# Fitting a nanobody to the strands and loops of POC1B

A surface made of β-strands and short loops poses a mixed chemical problem. Exposed backbone needs hydrogen-bond partners, nonpolar side chains need cover of the right shape, and nearby charges must be paired or left in water. The target here, POC1 centriolar protein homolog B from Clupeocephala, presented all three demands to a nanobody (VHH).

Target sequence, possibly one domain of the protein: MASVLEDPTLERHFKGHKDAVTCADFNPNQKQLATGSVDKTLMIWNLAPKGRAFRFVGHQDAITGLQFSQSGGLVASSSKDRTVRLWTPSM

Starting nanobody: DVQLVESGGGLVQAGGSLRLSCAASGFTFSSYMMYWGRQAPGKGREWVSGINWSGDVTAYASSVKGRFTISRDNAKNTLYLQMNNLKPEDTALYYCVKLEPVDTDDPDIVEFYLYWGQGTQVTVSS

This is the structural model for those sequences.
């Protein structure tokens, strides 16, 4: 059968991460939150009254860890794909 | 309609403990990451802690790490913040926060709004 459109509640549920969040870290100096997920992506959330979050794609398996650099200018991610990646959390 | 109702605040001596609760309704609580924020008198709002859907992933602001513990009970639609070793600097109105994502035309960008509860006052005397 043709795909049935996702339940509106389910679709809203997945608008951020599409699977379980596995790790998170706060940027202590810039009020950002990083989240990593089984969906193979990390997101950087600029926590303001009205904000934007950015999805970062590149890992080939679940994200297992995240950490902002001491300056807050870089975030490192680790993954079950056996790599660690560095990302610039730009606004 | 989304409702976030905080409770458990009060006056406590430095070094003391409080447990905050947030009763959530009007949405599927177990489907959202939840947060605590706070605002001291005359200051901007700051993040305190966050927790994922299942409760097994948490994050803390450096100023509270090791002293505060966030948790959730999805069966009761309730978010908690256990605050230990309280300091006068922790005096603030504490808010339960729901992050509501909104799609954009770019699949790699999510806009969002924050829904804040009414807050519960925590006052730490020296």
């Amino acid at each position: 059968m043709a795909s049935v459109l996702e339940d509106p509640t389910l679709e809203r549920h997945f608008k951020g991460h599409k699977d379980a969040v596995t790790c998170a870290d706060f940027n202590p100096n810039q009020k950002q939150l990083a989240t990593g997920s089984v969906d193979k992506t990390l997101m950087i959330w600029n926590l303001a009254p009205k904000g934007r979050a950015f999805r970062f794609v590149g890992h080939q398996d679940a994200i297992t860890g995240l950490q902002f650099s001491q300056s807050g200018g870089l975030v490192a991610s680790s993954s079950k794909d056996r790599t660690v990646r560095l990302w610039t959390p730009s606004m | 309609d989304v409702q976030l109702v905080e409770s458990g605040g009060g006056l406590v001596q430095a070094g003391g403990s409080l447990r905050l609760s947030c009763a959530a309704s009007g949405f599927t609580f177990s489907s959202y990451m939840m947060y605590w924020g706070r605002q001291a008198p005359g200051k901007g709002r700051e993040w305190v802690s966050g927790i994922n859907w299942s409760g097994d992933v948490t994050a803390y602001a450096s100023s509270v790490k090791g002293r505060f513990t966030i948790s959730r009970d999805n069966a009761k639609n309730t978010l908690y913040l256990q605050m230990n070793n309280l300091k006068p600097e922790d005096t603030a109105l504490y808010y339960c926060v729901k992050l509501e994502p909104v799609d954009t035309d770019d699949p790699d960008i999510v806009e969002f709004y924050l829904y804040w509860g009414q807050g519960t006052q925590v006052t730490v005397s020296s």

All structures and binding effects below were computed, not measured. Residues are numbered sequentially along each chain, not by an antibody scheme. Every mutation was made in the nanobody, on the current lead, meaning the best design up to that point.

In the starting model, the nanobody's CDR3 ran alongside a target strand, with backbone hydrogen bonds from Asp108, Val110 and Phe112 to the target's Arg55, Ala53 and Gly51, respectively. CDR1, CDR2 and framework residue Trp47 covered a neighboring patch that included the target's Val21, Phe26 and Leu33.

## Trial 1: T104E

T104E, in CDR3, was predicted to be harmless but no help. Neither threonine nor glutamate kept a steady contact with the target, so the new charge probably faced water. Elsewhere, the nanobody's Leu114 gained a contact with target Ala48, but the starting design remained the current lead.

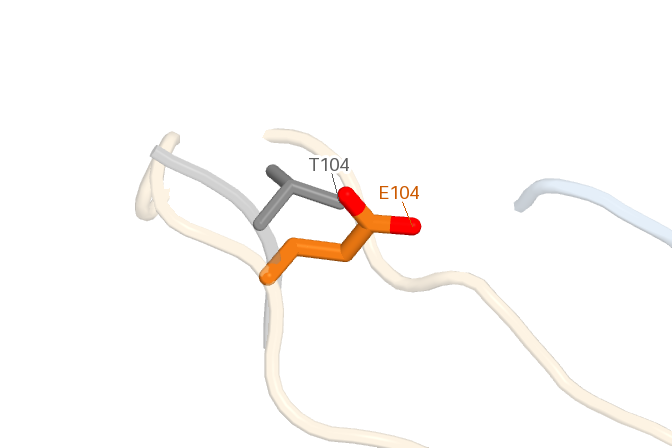
T104E, with no target residue close enough to draw; close-ups show old side chains in gray, new ones in orange and target residues in blue. Here and below, any dashes link polar atoms that lie close in one sampled model; some don't hold up in repeat predictions, and the text doesn't count them.

## Trial 2: S31N and E111D

S31N and E111D together were predicted to strengthen binding. In CDR1, Ser31 had lacked a steady partner, whereas asparagine rested against target His13. In CDR3, Asp111 kept glutamate's salt bridge to target Arg52 with a shorter side chain, which may cost less freedom to hold in place. The nanobody's Trp53 also reached target Phe14. Neither mutation could be credited alone, and both entered the current lead.

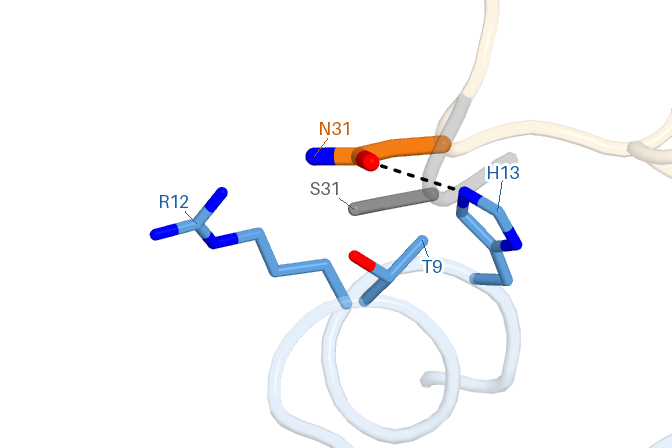
S31N beside target Thr9, Arg12 and His13.

## Trial 3: N31Y and V110I

Combining N31Y with V110I left predicted binding about the same. Tyr31 gave up target His13 and only grazed Phe14 and Lys15. Ile110 preserved valine's backbone bond and its nonpolar contacts with target Met43 and Trp45, and also reached Gly16, while the nanobody's Phe112 lost touch with target Asn46. A slightly larger branched residue seemed to fit at 110, but neither mutation was kept.

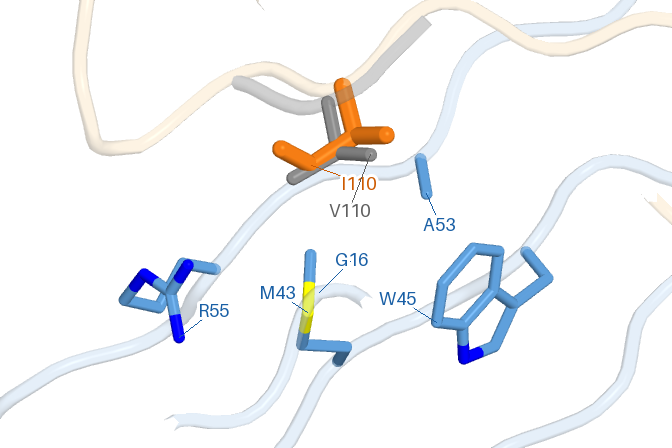
V110I among target Gly16, Met43, Trp45, Ala53 and Arg55.

## Trial 4: V57H and V110M

The pair V57H and V110M underperformed badly in silico and was discarded. In CDR2, Val57 had lain against target Val21, Thr22 and Cys23, while Val110 had covered Met43 and Trp45. The mutant could not be placed reliably on the target, so its contacts were unknown. Histidine is larger and more polar than valine, and methionine lacks the β-branching that suits a strand, so either could have been responsible.

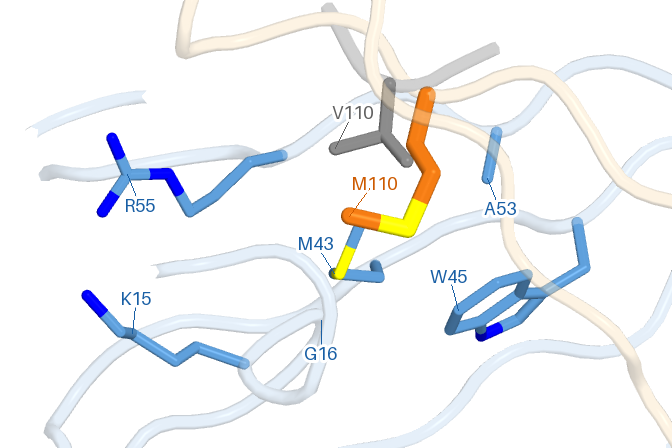
V110M with target Lys15, Gly16, Met43, Trp45, Ala53 and Arg55.

## Trial 5: Y35Q and D108E

Y35Q with D108E was computed to be strongly unfavorable, and the current lead stood. The nanobody's Tyr35 had touched target Phe26 and Leu33, and Asp108 had paired with the backbone of target Arg55. No trustworthy bound arrangement emerged for the mutant. Putting a polar amide against a nonpolar patch seemed a more drastic change than lengthening an acid, but the trial did not separate them.

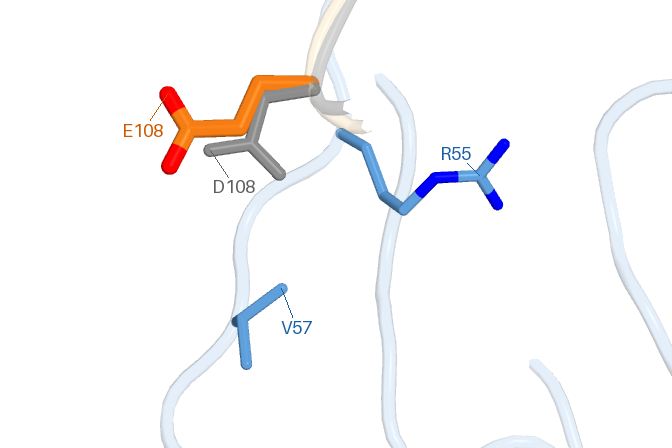
D108E near target Arg55 and Val57.

## Trial 6: G50V

On its own, G50V outperformed the current lead in silico and was carried forward. Gly50, in CDR2, had no side chain and scarcely reached target Phe26. Valine sat firmly against that ring. The likely explanation was that a compact hydrocarbon filled a gap beside the aromatic surface, excluding water without burying a polar group.

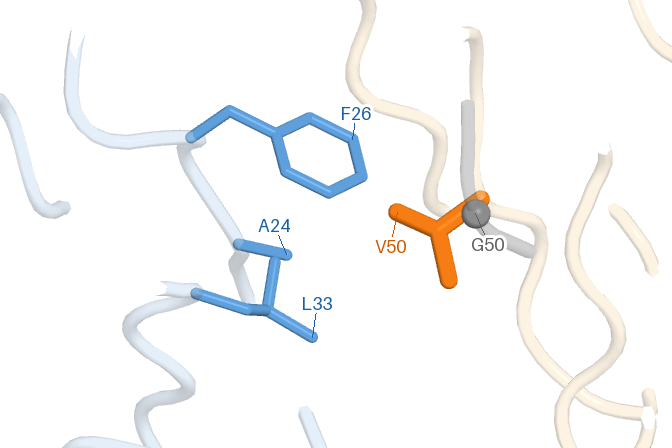
G50V next to target Ala24, Phe26 and Leu33.

## Trial 7: N31D and A59V

N31D plus A59V was predicted to weaken binding. Asn31, which by now only brushed target Thr9, became an aspartate that formed a salt bridge with Arg12 and touched Lys15. In CDR2, Val59 retained alanine's contacts with target Ala24 and Phe26 and added Asp25. These richer contacts did not explain the decline, although crowding by valine was possible. Both mutations were dropped.

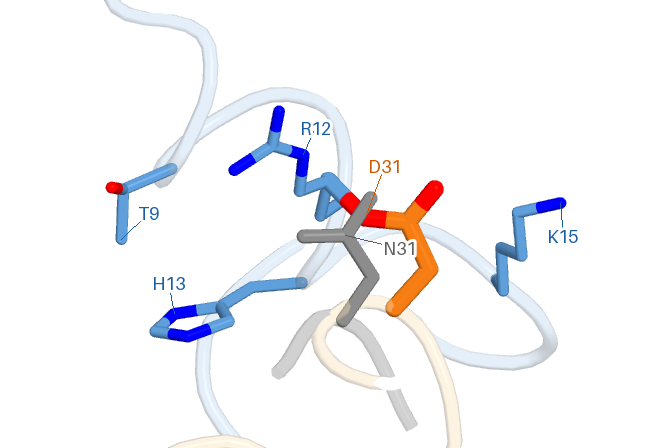
N31D with target Thr9, Arg12, His13 and Lys15.

## Trial 8: T28L

The CDR1 mutation T28L was computed to be neutral and was not adopted. Threonine had no lasting target contact, and leucine merely skimmed target Ser3. A nonpolar side chain helps mainly when it is buried, and this one apparently found little to cover.

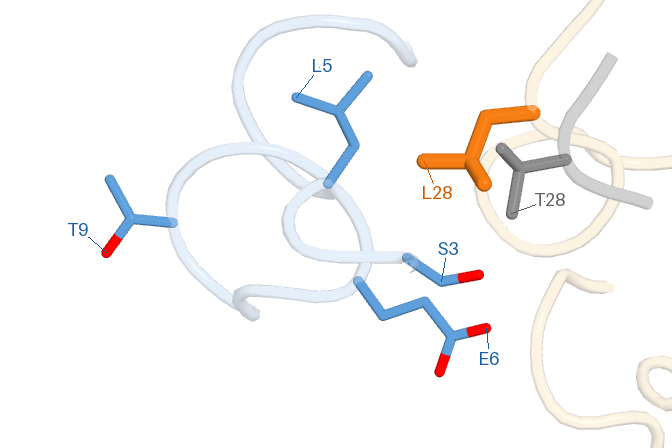
T28L near target Ser3, Leu5, Glu6 and Thr9.

## Trial 9: F112Q and L114M

Making F112Q and L114M together was predicted to be harmful, so neither was retained. Phe112 had nestled among target Trp45, Leu47 and the stretch from Gly51 to Ala53. Glutamine kept the backbone bond to Gly51 and added a hydrogen bond to the backbone of target Asn46, but lost Trp45, Leu47 and Ala53. Met114 touched target Leu47 and Ala48, yet lacked leucine's backbone bond to Pro49. The new polar bond probably could not repay these combined losses.

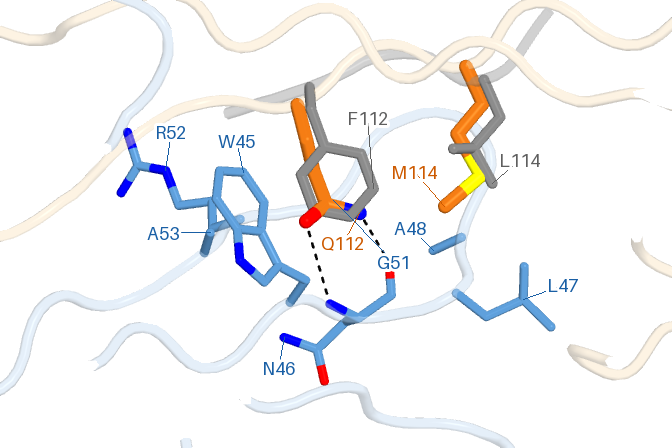
F112Q and L114M with target Trp45 through Ala48 and Gly51 through Ala53.

## Trial 10: L99N

L99N, in CDR3, made no clear difference in silico. Leucine had leaned on target Trp45, which asparagine hardly reached, and the nanobody's Trp53 lost its contact with target Val21. Leu99 thus appeared dispensable, perhaps because the nanobody's Val110 and Phe112 also covered Trp45. The current lead kept its leucine.

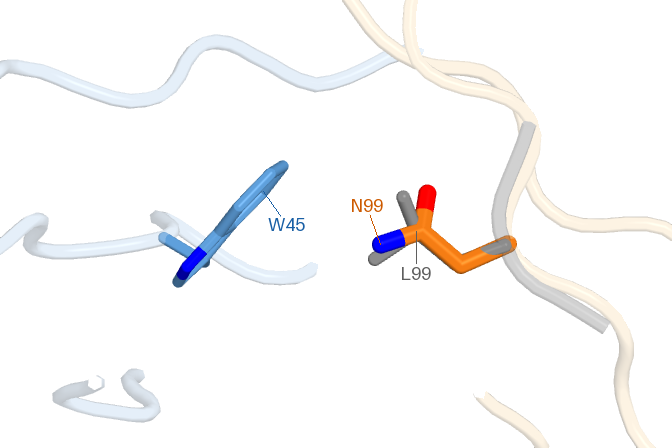
L99N beside target Trp45.

## Trial 11: E100I and F112L

E100I paired with F112L was predicted to weaken binding sharply and was set aside. Glu100, in CDR3, had only grazed target Lys15, and isoleucine found no steady partner. Leu112 held the backbone bond and still touched target Trp45, but lost Asn46 and Leu47. Both replacements of Phe112 had now given up Leu47 in designs that fared worse. This suggested that the ring's breadth mattered, although each came with a second mutation.

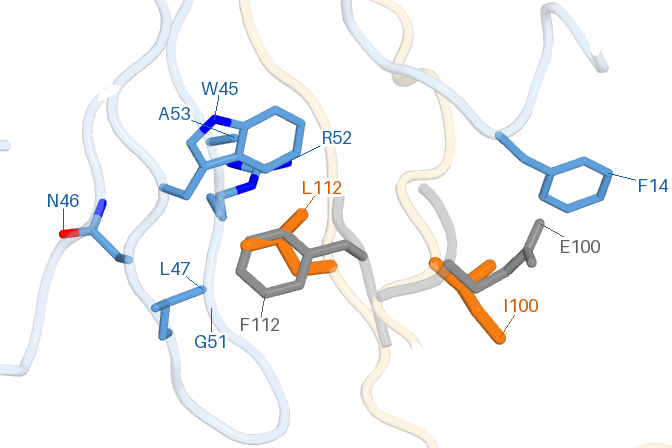
F112L and E100I with target Phe14, Trp45, Asn46, Leu47, Gly51, Arg52 and Ala53.

## Trial 12: N31S and D108R

With N31S and D108R, predicted binding was essentially unchanged. Position 31 swapped a faint contact with target Thr9 for one with Phe14, which the nanobody's Met33 also reached. Arg108 kept the backbone pairing with target Arg55 despite the reversed charge, plausibly because that bond used no side-chain atoms. The tolerated return to serine also hinted that E111D had mattered more in trial 2. The current lead did not change.

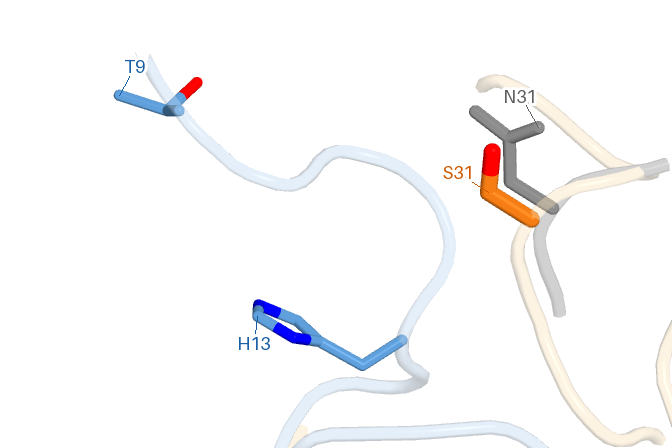
N31S near target Thr9 and His13.

## Trial 13: N31D and W53Y

N31D and W53Y performed on a par with the current lead in silico and were not kept. Asp31 traded a glancing contact with target Thr9 for one with Lys15, this time without a salt bridge. In CDR2, the smaller Tyr53 held target Val21 but lost tryptophan's contacts with Phe14 and Ala20, which seemed to count for little. Since N31D was tolerated here, A59V became the likelier cause of the decline in trial 7.

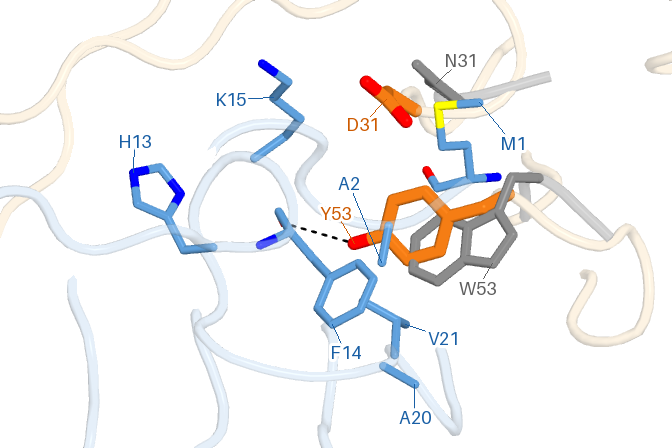
W53Y and N31D with nearby target residues, including His13, Phe14, Lys15, Ala20 and Val21.

## Trial 14: D111N and L114R

The combination of D111N and L114R was computed to be very unfavorable. Asn111 reduced the salt bridge with target Arg52 to a hydrogen bond. Arg114 bonded to the backbone of target Leu47 and Pro49 but gave up leucine's contact with Ala48, and the nanobody's Leu99 lost target Trp45. Removing an acid and adding a base near target Lys50 and Arg52 probably spoiled the charge match. Both mutations were rejected.

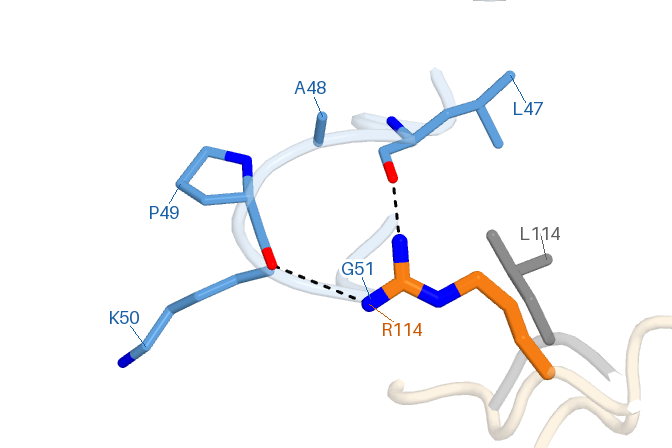
L114R alongside target Leu47, Ala48, Pro49, Lys50 and Gly51.

## Trial 15: P107F

P107F, in CDR3, was predicted to be harmless, though no improvement. Phenylalanine preserved proline's backbone hydrogen bond to target Arg55 and also lay against that residue. The backbone seemed to do the useful work here, so Pro107 stayed.

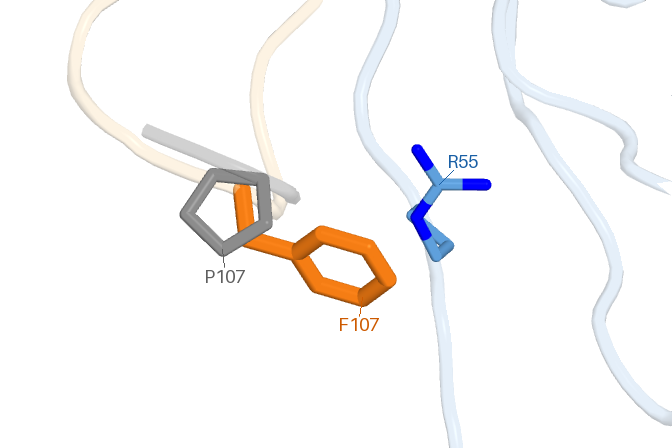
P107F beside target Arg55.

## Trial 16: Y35S and Y113L

Y35S together with Y113L underperformed in silico and went no further. Ser35 lost tyrosine's contact with target Leu33 and only brushed Phe26. In CDR3, Tyr113 had rested on target Lys50, whereas leucine just skimmed Pro49. An aromatic face can cover a leucine or lie along a lysine's hydrocarbon stem, and losing either arrangement could have explained the result.

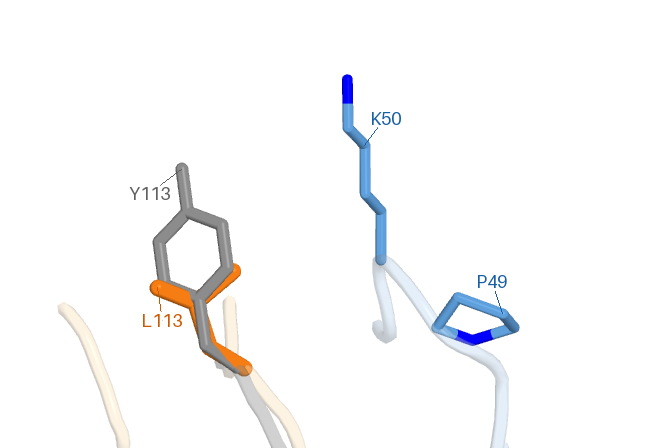
Y113L near target Pro49 and Lys50.

## Trial 17: T104E and Y113F

T104E combined with Y113F was predicted to be helpful, and both joined the current lead. Glu104, like threonine, had no steady target contact. Phe113 stayed on target Lys50, suggesting that the ring needed no hydroxyl, and the nanobody's Trp47 gained target Gln30. T104E had been neutral alone, which pointed toward Y113F, but that test used an earlier design. The local contacts did not clearly explain the gain.

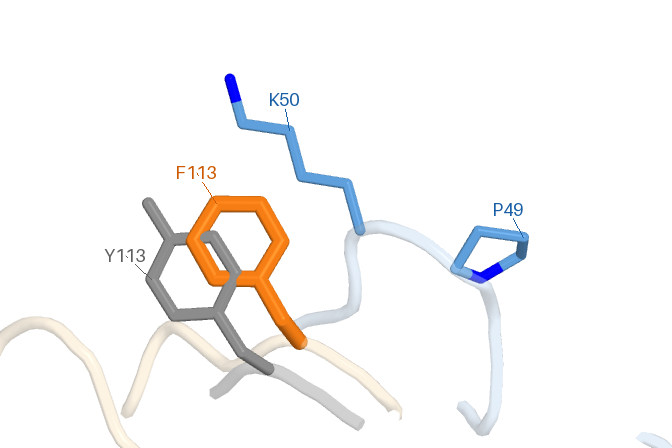
Y113F near target Pro49 and Lys50.

## Trial 18: T28L and D108G

T28L with D108G was predicted to be very harmful, and both were abandoned. Leu28, previously neutral alone, made only a faint contact with target Glu11. Gly108 kept the backbone bond to target Arg55 but lost the packing and salt bridge that aspartate made in this lead. The nanobody's Trp47 also lost target Gln30. Because arginine had been tolerated at 108, charge alone was an unlikely explanation; glycine's flexibility may have loosened the strand.

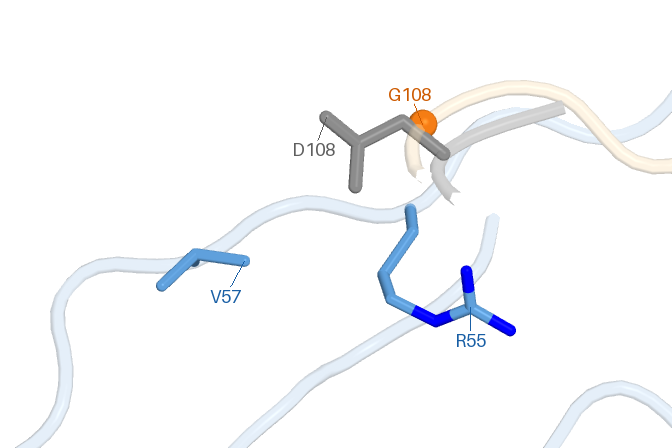
D108G near target Arg55 and Val57.

## Trial 19: I109T and F113L

I109T and F113L were jointly computed to be unfavorable and were not adopted. Thr109 still touched target Arg52 and Phe54, though with less nonpolar surface than isoleucine. Leu113 again left target Lys50 and only grazed Pro49. The nanobody's Met33 and Trp47 lost target Thr35 and Gln30, respectively, while its Arg45 gained a backbone hydrogen bond to target Lys31. Both designs containing Leu113 had underperformed, consistent with a preference for a ring there.

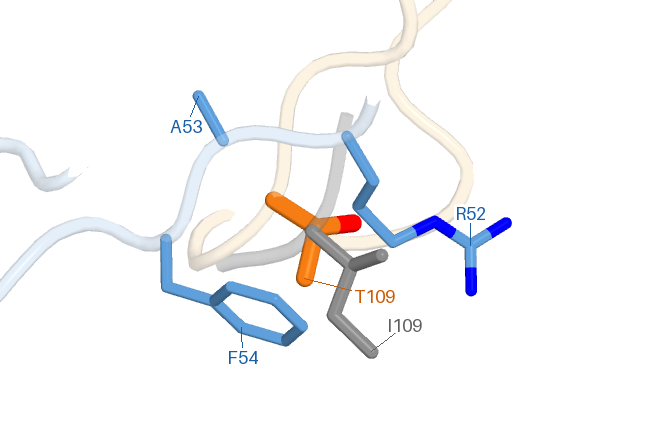
I109T with target Arg52, Ala53 and Phe54.

## The overall best design

The best design came from trial 17 and carried S31N, G50V, T104E, E111D and Y113F. It far outperformed the starting nanobody in silico, although its modelled interface was only moderately certain.

Final nanobody: DVQLVESGGGLVQAGGSLRLSCAASGFTFSNYMMYWGRQAPGKGREWVSVINWSGDVTAYASSVKGRFTISRDNAKNTLYLQMNNLKPEDTALYYCVKLEPVDEDDPDIVDFFLYWGQGTQVTVSS

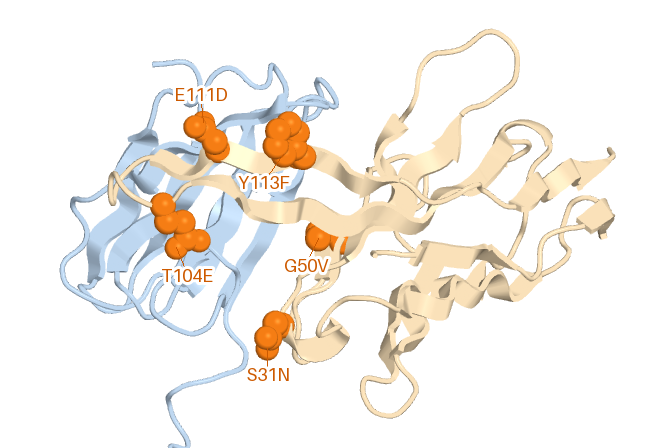
The final complex, with the target in pale blue, the nanobody in pale orange and side chains that differ from the start as orange spheres.

## What this target wants from a binder

The predictions favored a CDR3 that paired its backbone with the target's Gly51, Ala53 and Arg55. Along it, they favored nonpolar Ile109 against target Phe54, valine or isoleucine at 110 over Met43 and Trp45, and an acid at 111 facing Arg52. Phenylalanine was preferred at 112, between target Trp45 and Leu47, and at 113, along Lys50, with Leu114 beside Ala48.

On the neighboring patch, they favored Val50 against target Phe26 and Leu33, the only gain traced to a single mutation. The nanobody's Tyr35, Trp47, Val57 and Ala59 completed that cover. Its positions 28, 31, 53, 99, 104 and 107 appeared more forgiving.

The predictions argued against losing the rings at 35, 112 and 113, putting glycine at 108, enlarging the small residues at 57 and 59, or adding positive charge near target Lys50 and Arg52. These cautions came from paired mutations and so remained inferences. Extra contacts alone did not reliably improve predicted binding.